Side-chain swaps in a minibinder against a DUF4258 protein

Target, a DUF4258 domain-containing protein from Paenibacillaceae: MEKTLFLKKVEEALDQQTLQMTEWASHAFWKAGFTTEHLRQLLLHPRKMTEDQEDGCEASYIIFGEKTKKAKVCISGGQVILVWLEYNKVPFIM

Starting minibinder: QSPLEKIKLLMELARKGRDLMDVAVLIKQFLRRHVKSKKLKKELEDKGYKIYMEAHDAKTKKEKQKVVEKLLKILKEVEEVVKKENQ

Co-folded model of the target and the binder:
């Protein structure tokens, strides 16, 4: 799947709140203090994307944000899934 | 804006019923910034994590409403801690 189409499907999943997360990704969110807005900025404004093959997935990419931020996202059976997230702490929002 | 005003805003966000995982994360950030007791901070963060995972797993409207109720309950607990610490 081409990068532009992949990101369009990710954006649709974020907008419709249908993006799934593994428990591993959800835990990383909690630990880092990541919110949906931080995720949106990371996934939809990538510095770089590399295709990463994943059995059972139509498409899979590692999405690189600023410096140490990166996430693996796949599409399986039309479902957009955040597989894992690597991230340092986010700034306080409150 | 005072910590008590921030708690009120967090309650309003929870009542909207959207982005409930985000509300739980914002509670964690509030605890780290505004709660002084290390023991109470840890206990409330652990409660917050459980609610966060319930928000992650919630699929039905009833399940999401239960998460909203738990978020409001923990926010009332946080409010009382802040009031007590700032007497």
């Amino acid at each position: 799947m081409e990068k532009t189409l992949f990101l369009k499907k990710v954006e649709e999943a974020l907008d419709q709140q249908t993006l799934q997360m593994t428990e591993w990704a959800s835990h990383a969110f909690w630990k880092a203090g990541f919110t949906t807005e931080h995720l949106r900025q990371l996934l939809l404004h990538p510095r770089k994307m590399t295709e990463d093959q994943e059995d059972g997935c139509e498409a899979s990419y590692i999405i690189f944000g600023e410096k140490t931020k990166k996430a693996k996202v796949c599409i399986s059976g039309g479902q957009v899934i955040l597989v894992w997230l690597e991230y340092n702490k986010v700034p306080f929002i409150m | 804006q005072s910590p008590l005003e921030k708690i009120k805003l967090l309650m309003e966000l929870a009542r909207k019923g959207r982005d409930l995982m985000d509300v739980a994360v914002l509670i964690k950030q509030f605890l780290r910034r505004h709660v002084k007791s290390k023991k109470l901070k840890k206990e409330l963060e652990d409660k917050g994590y459980k609610i966060y995972m319930e928000a992650h797993d919630a699929k039905t409207k009833k399940e999401k409403q239960k998460v909203v109720e738990k978020l409001l309950k923990i926010l009332k607990e946080v409010e009382e801690v802040v009031k007590k610490e700032n007497q």

The site comprised a helical stretch of the target around Ser26, His27 and Trp30, the neighboring Gly33 to Thr36, and the tail ending in Phe92, Ile93 and Met94. The binder's first helix touched the tail, its second reached from Trp30 and Thr36 to the tail, and its third lay along the helical stretch. All structures and binding effects here are model predictions, not experimental findings.

1. Phenylalanine in place of the binder's Leu9, histidine in place of Gln29 and glutamine in place of Arg32 were predicted to stabilize the complex greatly. Phe9 reached target Met94, which leucine had not steadily touched. His29 kept glutamine's hydrogen bonds to the target backbone at Gly33 and Ile93 and added packing against Phe92 and Met94. Gln32 rested on target Phe92, removing a positive charge near Lys89, and binder Arg33 gained a bond to the Ile93 backbone. Fuller coverage of the hydrophobic tail and less repulsion may both have helped, though no swap was isolated. This design became the running best.

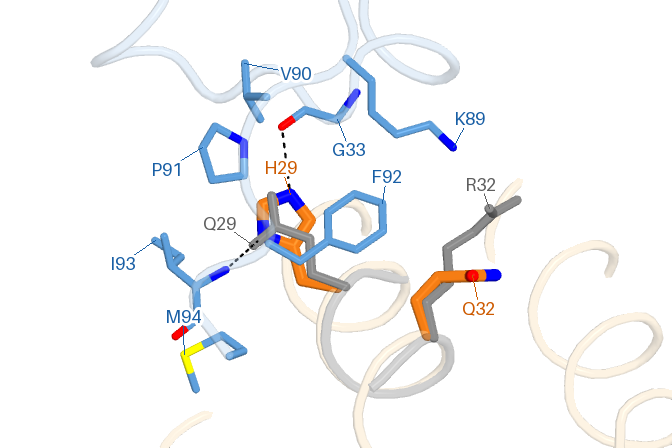
Histidine for Gln29 and glutamine for Arg32 near target Gly33 and Lys89 to Met94, with old side chains gray, new ones orange and target residues blue. In every panel, a dashed line is a polar contact in that particular model; the discussion ignores those that don't recur across predictions.

2. With isoleucine in place of Leu26, in the second helix, predicted affinity was lower. Leucine had packed against target Ile93 and Met94, whereas isoleucine made no lasting contact. Binder His29 and Arg33 also lost their bonds to Ile93, and Gln32 left Phe92. Branching nearer the backbone probably suited the tail less well, and leucine stayed.

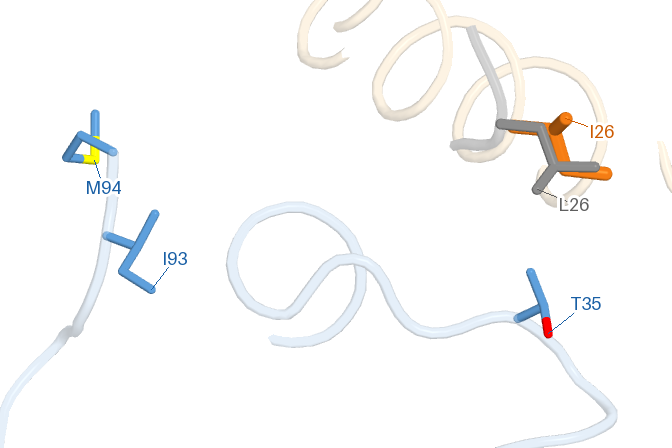
Isoleucine for Leu26, with target Thr35, Ile93 and Met94.

3. Histidine in place of Tyr49, in the third helix, was computed to be strongly unfavorable. Tyrosine had hydrogen-bonded to target His27 while lying against Trp30, and without it the binder could not be placed reliably. The shorter ring presumably could not serve both partners.

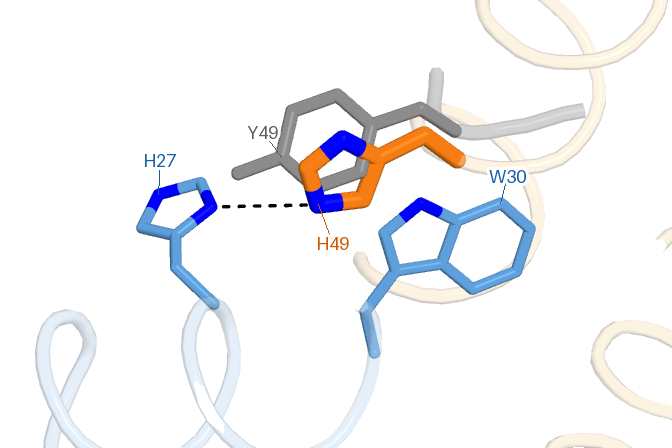
Histidine for Tyr49, with target His27 and Trp30.

4. Leucine in place of Asp19, with phenylalanine in place of both Tyr49 and Met53, gave much lower predicted affinity. No dependable binding arrangement emerged. The swaps removed the groups through which Asp19 bonded to target Gln17 and Tyr49 to His27, and added a ring where Met53 had grazed Glu23 and Ser26. Their separate shares were unknown.

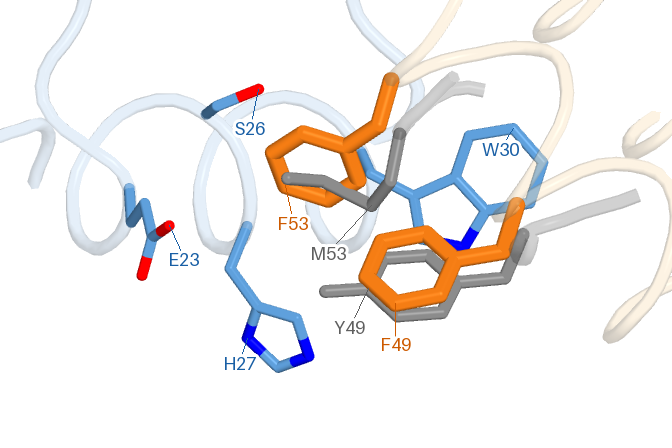
Phenylalanine for Tyr49 and Met53, with target Glu23, Ser26, His27 and Trp30.

5. Alanine in place of Val25, in the second helix, was predicted to destabilize the complex severely. Valine had sat against target Trp30 and Gly33, and the alanine design had no well-defined position. Glycine leaves room for a partner's side chain, which a lone methyl group probably failed to fill.

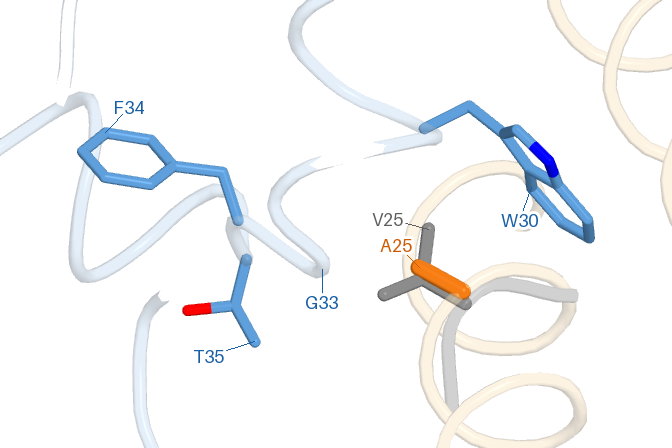
Alanine for Val25, with target Trp30 and Gly33 to Thr35.

6. The design with valine in place of Lys6, methionine in place of Gln32 and glutamate in place of Tyr49 was computed to be highly unfavorable. The original residues had touched target Met94, Phe92 and the His27–Trp30 pair, respectively, and placement now became uncertain. Losing the tyrosine might have sufficed, judging from design 3.

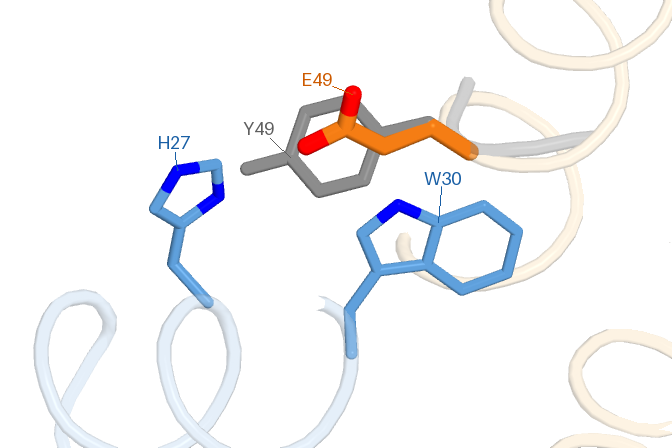
Glutamate for Tyr49, with target His27 and Trp30.

7. With tyrosine in place of His29, the modelled interface deteriorated sharply. Histidine had bridged the target backbone at Gly33 and Ile93, while tyrosine yielded no trustworthy complex. Glutamine had made that bridge too, suggesting a need for compact hydrogen-bonding groups that a long phenol could not mimic.

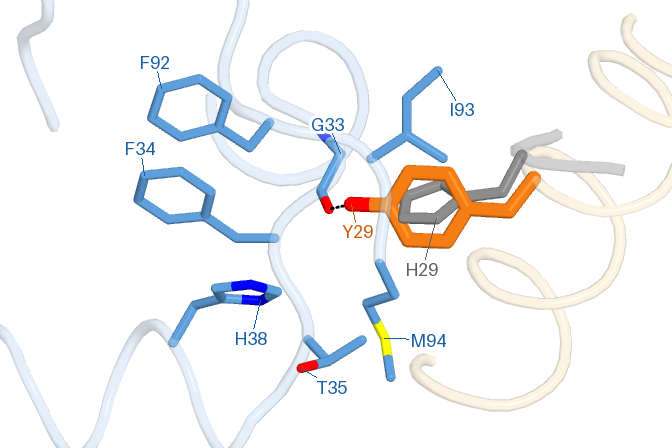
Tyrosine for His29, with target Gly33 to Thr35, His38 and Phe92 to Met94.

8. Leucine in place of Asp19, this time alone, lowered predicted affinity. This loop residue lost its hydrogen bond to target Gln17 and only brushed Gln17 and Thr36. At the tail, binder Phe9 left Met94, and His29 and Arg33 lost their bonds to Ile93. A polar residue seemed preferable, although this swap fell short of explaining the larger drop in design 4.

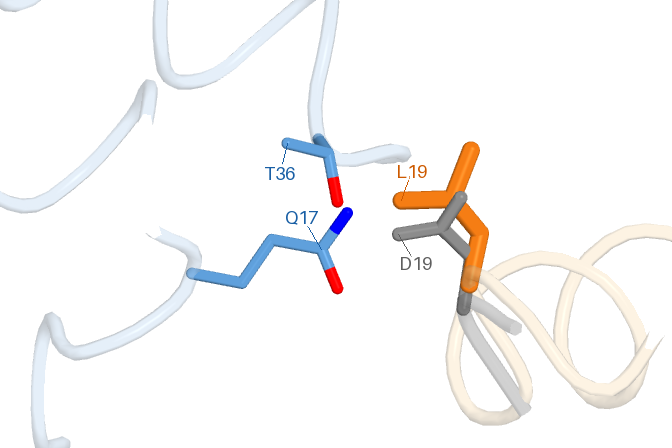
Leucine for Asp19, with target Gln17 and Thr36.

9. Asparagine in place of Phe9 and of Glu45, with isoleucine in place of Leu10, was predicted to destabilize the complex substantially. Positions 9 and 10 both let go of target Met94, as did binder Lys6 and Leu26, the latter also leaving Ile93. His29 gained packing on target Gly33, and position 45 still only skimmed Trp30. Loss of the nonpolar cover around Met94 was the likeliest cause.

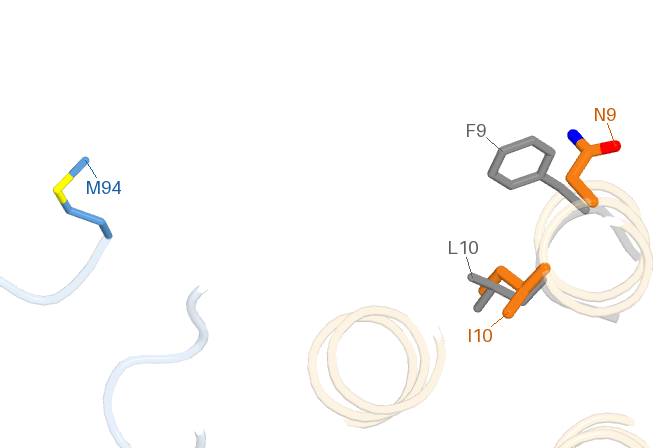
Asparagine for Phe9 and isoleucine for Leu10, with target Met94.

10. Tyrosine in place of Lys6, glutamine in place of Glu45 and tryptophan in place of Tyr49 left predicted affinity far lower. The binder found no convincing position. Tryptophan lacks the hydroxyl that could reach target His27 and may have crowded Trp30, but the other swaps, beside Met94 and Trp30, could also have contributed.

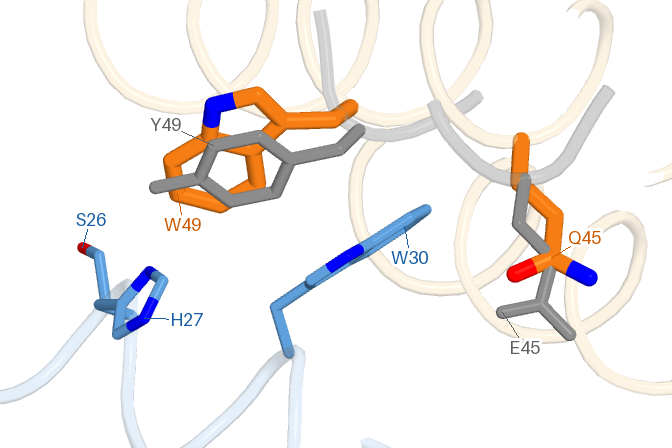
Tryptophan for Tyr49 and glutamine for Glu45, with target Ser26, His27 and Trp30.

11. Glutamate in place of both Val25 and Lys28, with phenylalanine in place of His29, was computed to be very unfavorable. The complex could not be modelled with confidence. A charge replaced the nonpolar contact with target Trp30 and Gly33, and the groups bonding to the backbone at Trp30, Lys31, Gly33 and Ile93 were gone. Any of these changes could have mattered.

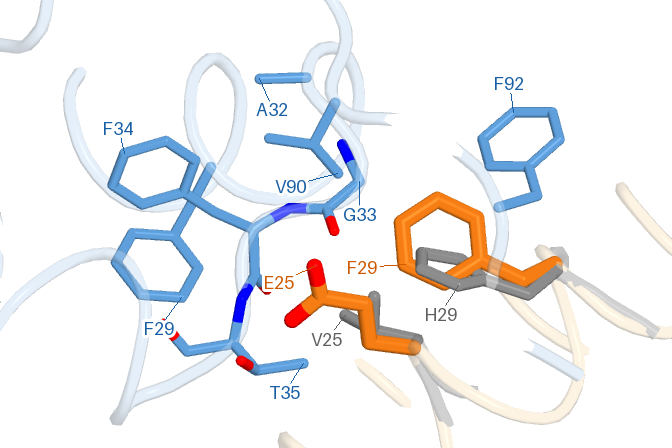
Phenylalanine for His29 and glutamate for Val25, laid onto the earlier design's pose, with target Phe29, Ala32 to Thr35, Val90 and Phe92.

12. The modelled interface deteriorated markedly with threonine in place of Tyr52, in the third helix. Threonine still touched target Trp30 but lost tyrosine's packing and backbone bond at Ser26, probably for lack of reach. Binder Lys28 and Tyr49 lost their bonds to Lys31 and His27. New packing of binder Met21 on target Phe29, and of Tyr49 on His27, did not compensate.

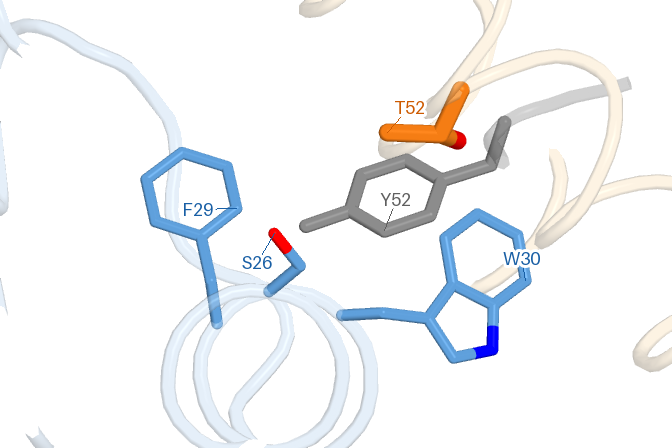
Threonine for Tyr52, with target Ser26, Phe29 and Trp30.

13. Asparagine in place of Asp22, in the second helix, was predicted to destabilize the complex. Hydrogen bonds to the side chain and backbone of target Thr36 survived, but packing against Thr35 and Thr36 did not. A charged carboxylate may have accepted those bonds more strongly and sat closer. Aspartate was retained.

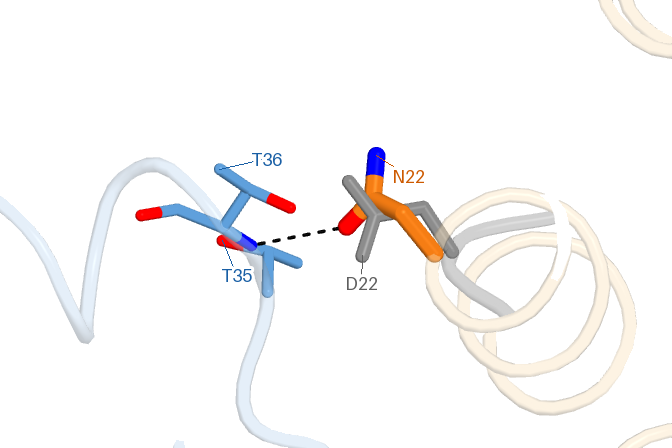
Asparagine for Asp22, with target Thr35 and Thr36.

14. Aspartate in place of Lys28, isoleucine in place of Arg33 and tyrosine in place of His34 made predicted affinity much lower. Asp28 still touched target Trp30, Ile33 still touched Phe92 and Met94, and Tyr34 now packed on Met94. However, the bonds from positions 28 and 33 to the target backbone vanished, along with binder Phe9's contact with Met94 and His56's bond to Ser26. Packing apparently could not replace long hydrogen-bond donors.

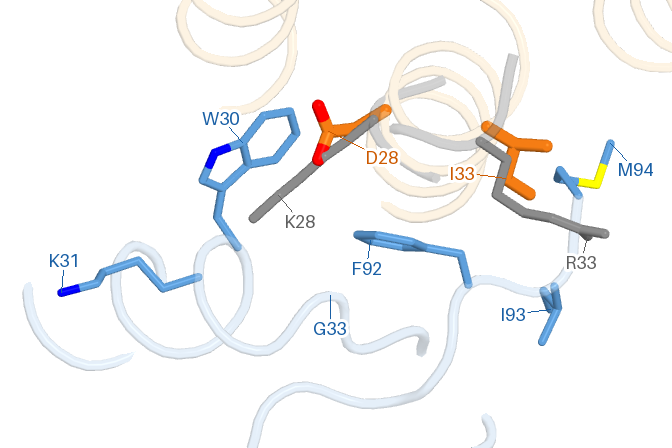
Isoleucine for Arg33 and aspartate for Lys28, with target Trp30, Lys31, Gly33 and Phe92 to Met94.

15. With asparagine in place of Met53, in the third helix, the modelled interface improved. Methionine had only grazed target Glu23 and Ser26, and asparagine made no persistent contact. Binder Tyr52 gained packing on target Phe29 and Arg33 on Ile93, while His56 lost its bond to Ser26. These shifts did not clearly explain the gain. The design became the running best.

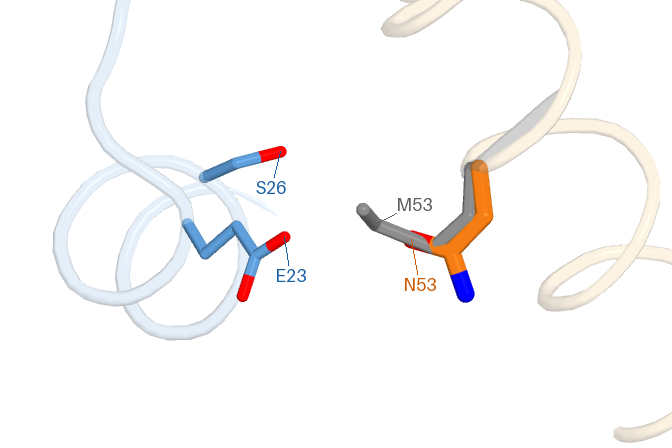
Asparagine for Met53, with target Glu23 and Ser26.

16. Alanine in place of Leu10, glutamate in place of Lys28 and serine in place of Arg33 were predicted to destabilize the complex heavily. No reliable arrangement remained. Shorter side chains at 10 and 33 probably uncovered the target's tail, while glutamate could not donate lysine's bonds to the Trp30 and Lys31 backbone. The swaps were dropped.

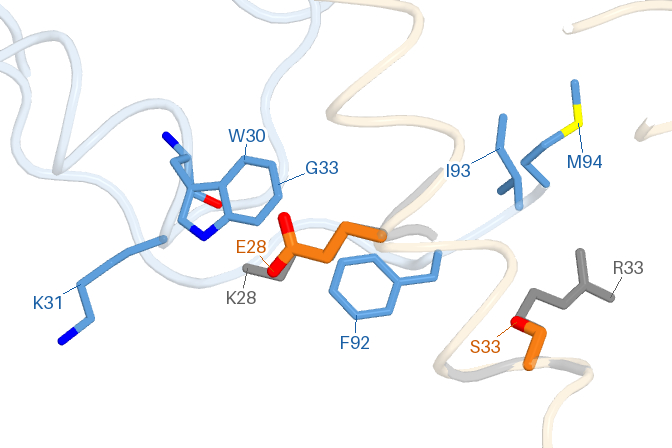
Serine for Arg33 and glutamate for Lys28, laid onto the earlier design's pose, with target Trp30, Lys31, Gly33 and Phe92 to Met94.

17. Tyrosine in place of Asp57, in the third helix, was computed to be favorable. Aspartate had made no sustained contact, whereas tyrosine hydrogen-bonded to target Glu23, and binder His56 regained its bond to Ser26. A long, neutral donor plausibly suited the glutamate better than another acid. This swap was kept.

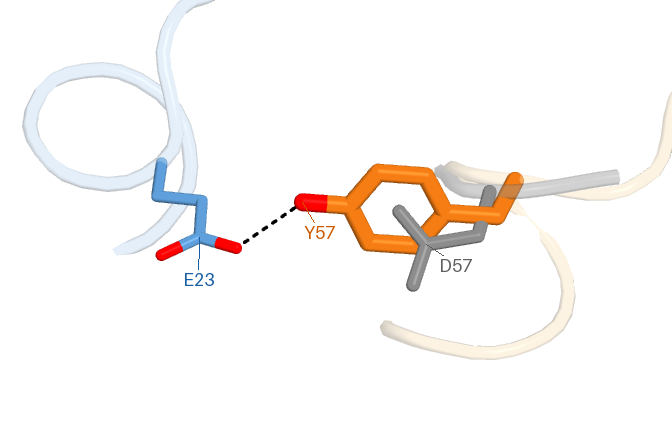
Tyrosine for Asp57, with target Glu23.

Design 17 was the best overall, carrying Phe9, His29, Gln32, Asn53 and Tyr57. Its interface was modelled with confidence, and its predicted affinity was far higher than at the start.

Final minibinder: QSPLEKIKFLMELARKGRDLMDVAVLIKHFLQRHVKSKKLKKELEDKGYKIYNEAHYAKTKKEKQKVVEKLLKILKEVEEVVKKENQ

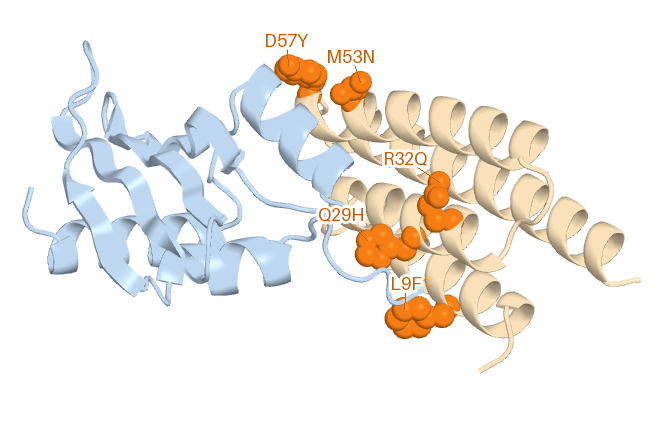
The whole final complex, with the target pale blue, the binder pale orange and side chains that differ from the start as orange spheres.

Along the target's helical stretch, the predictions favored tyrosines that hydrogen-bond at a distance: binder Tyr49 to His27 and Tyr52 to Ser26, both also packing on Trp30, and Tyr57 to Glu23. They preferred asparagine to methionine at 53, valine at 25 against target Trp30 and Gly33, and aspartate at 22 for Thr36. Aspartate also beat leucine at 19, although its Gln17 bond was absent from the final interface.

At the target's tail, they favored nonpolar cover for Met94 from binder Phe9, Leu10 and Leu26, a compact backbone-bonding His29, and neutral Gln32 against Phe92. The long donors Lys28 and Arg33 appeared valuable for bonding to the target backbone, though they were changed only in combination. The predictions argued against replacing Tyr49, shrinking positions 25 or 52, and putting isoleucine at 26 or tyrosine at 29, and more tentatively against an acid at 28.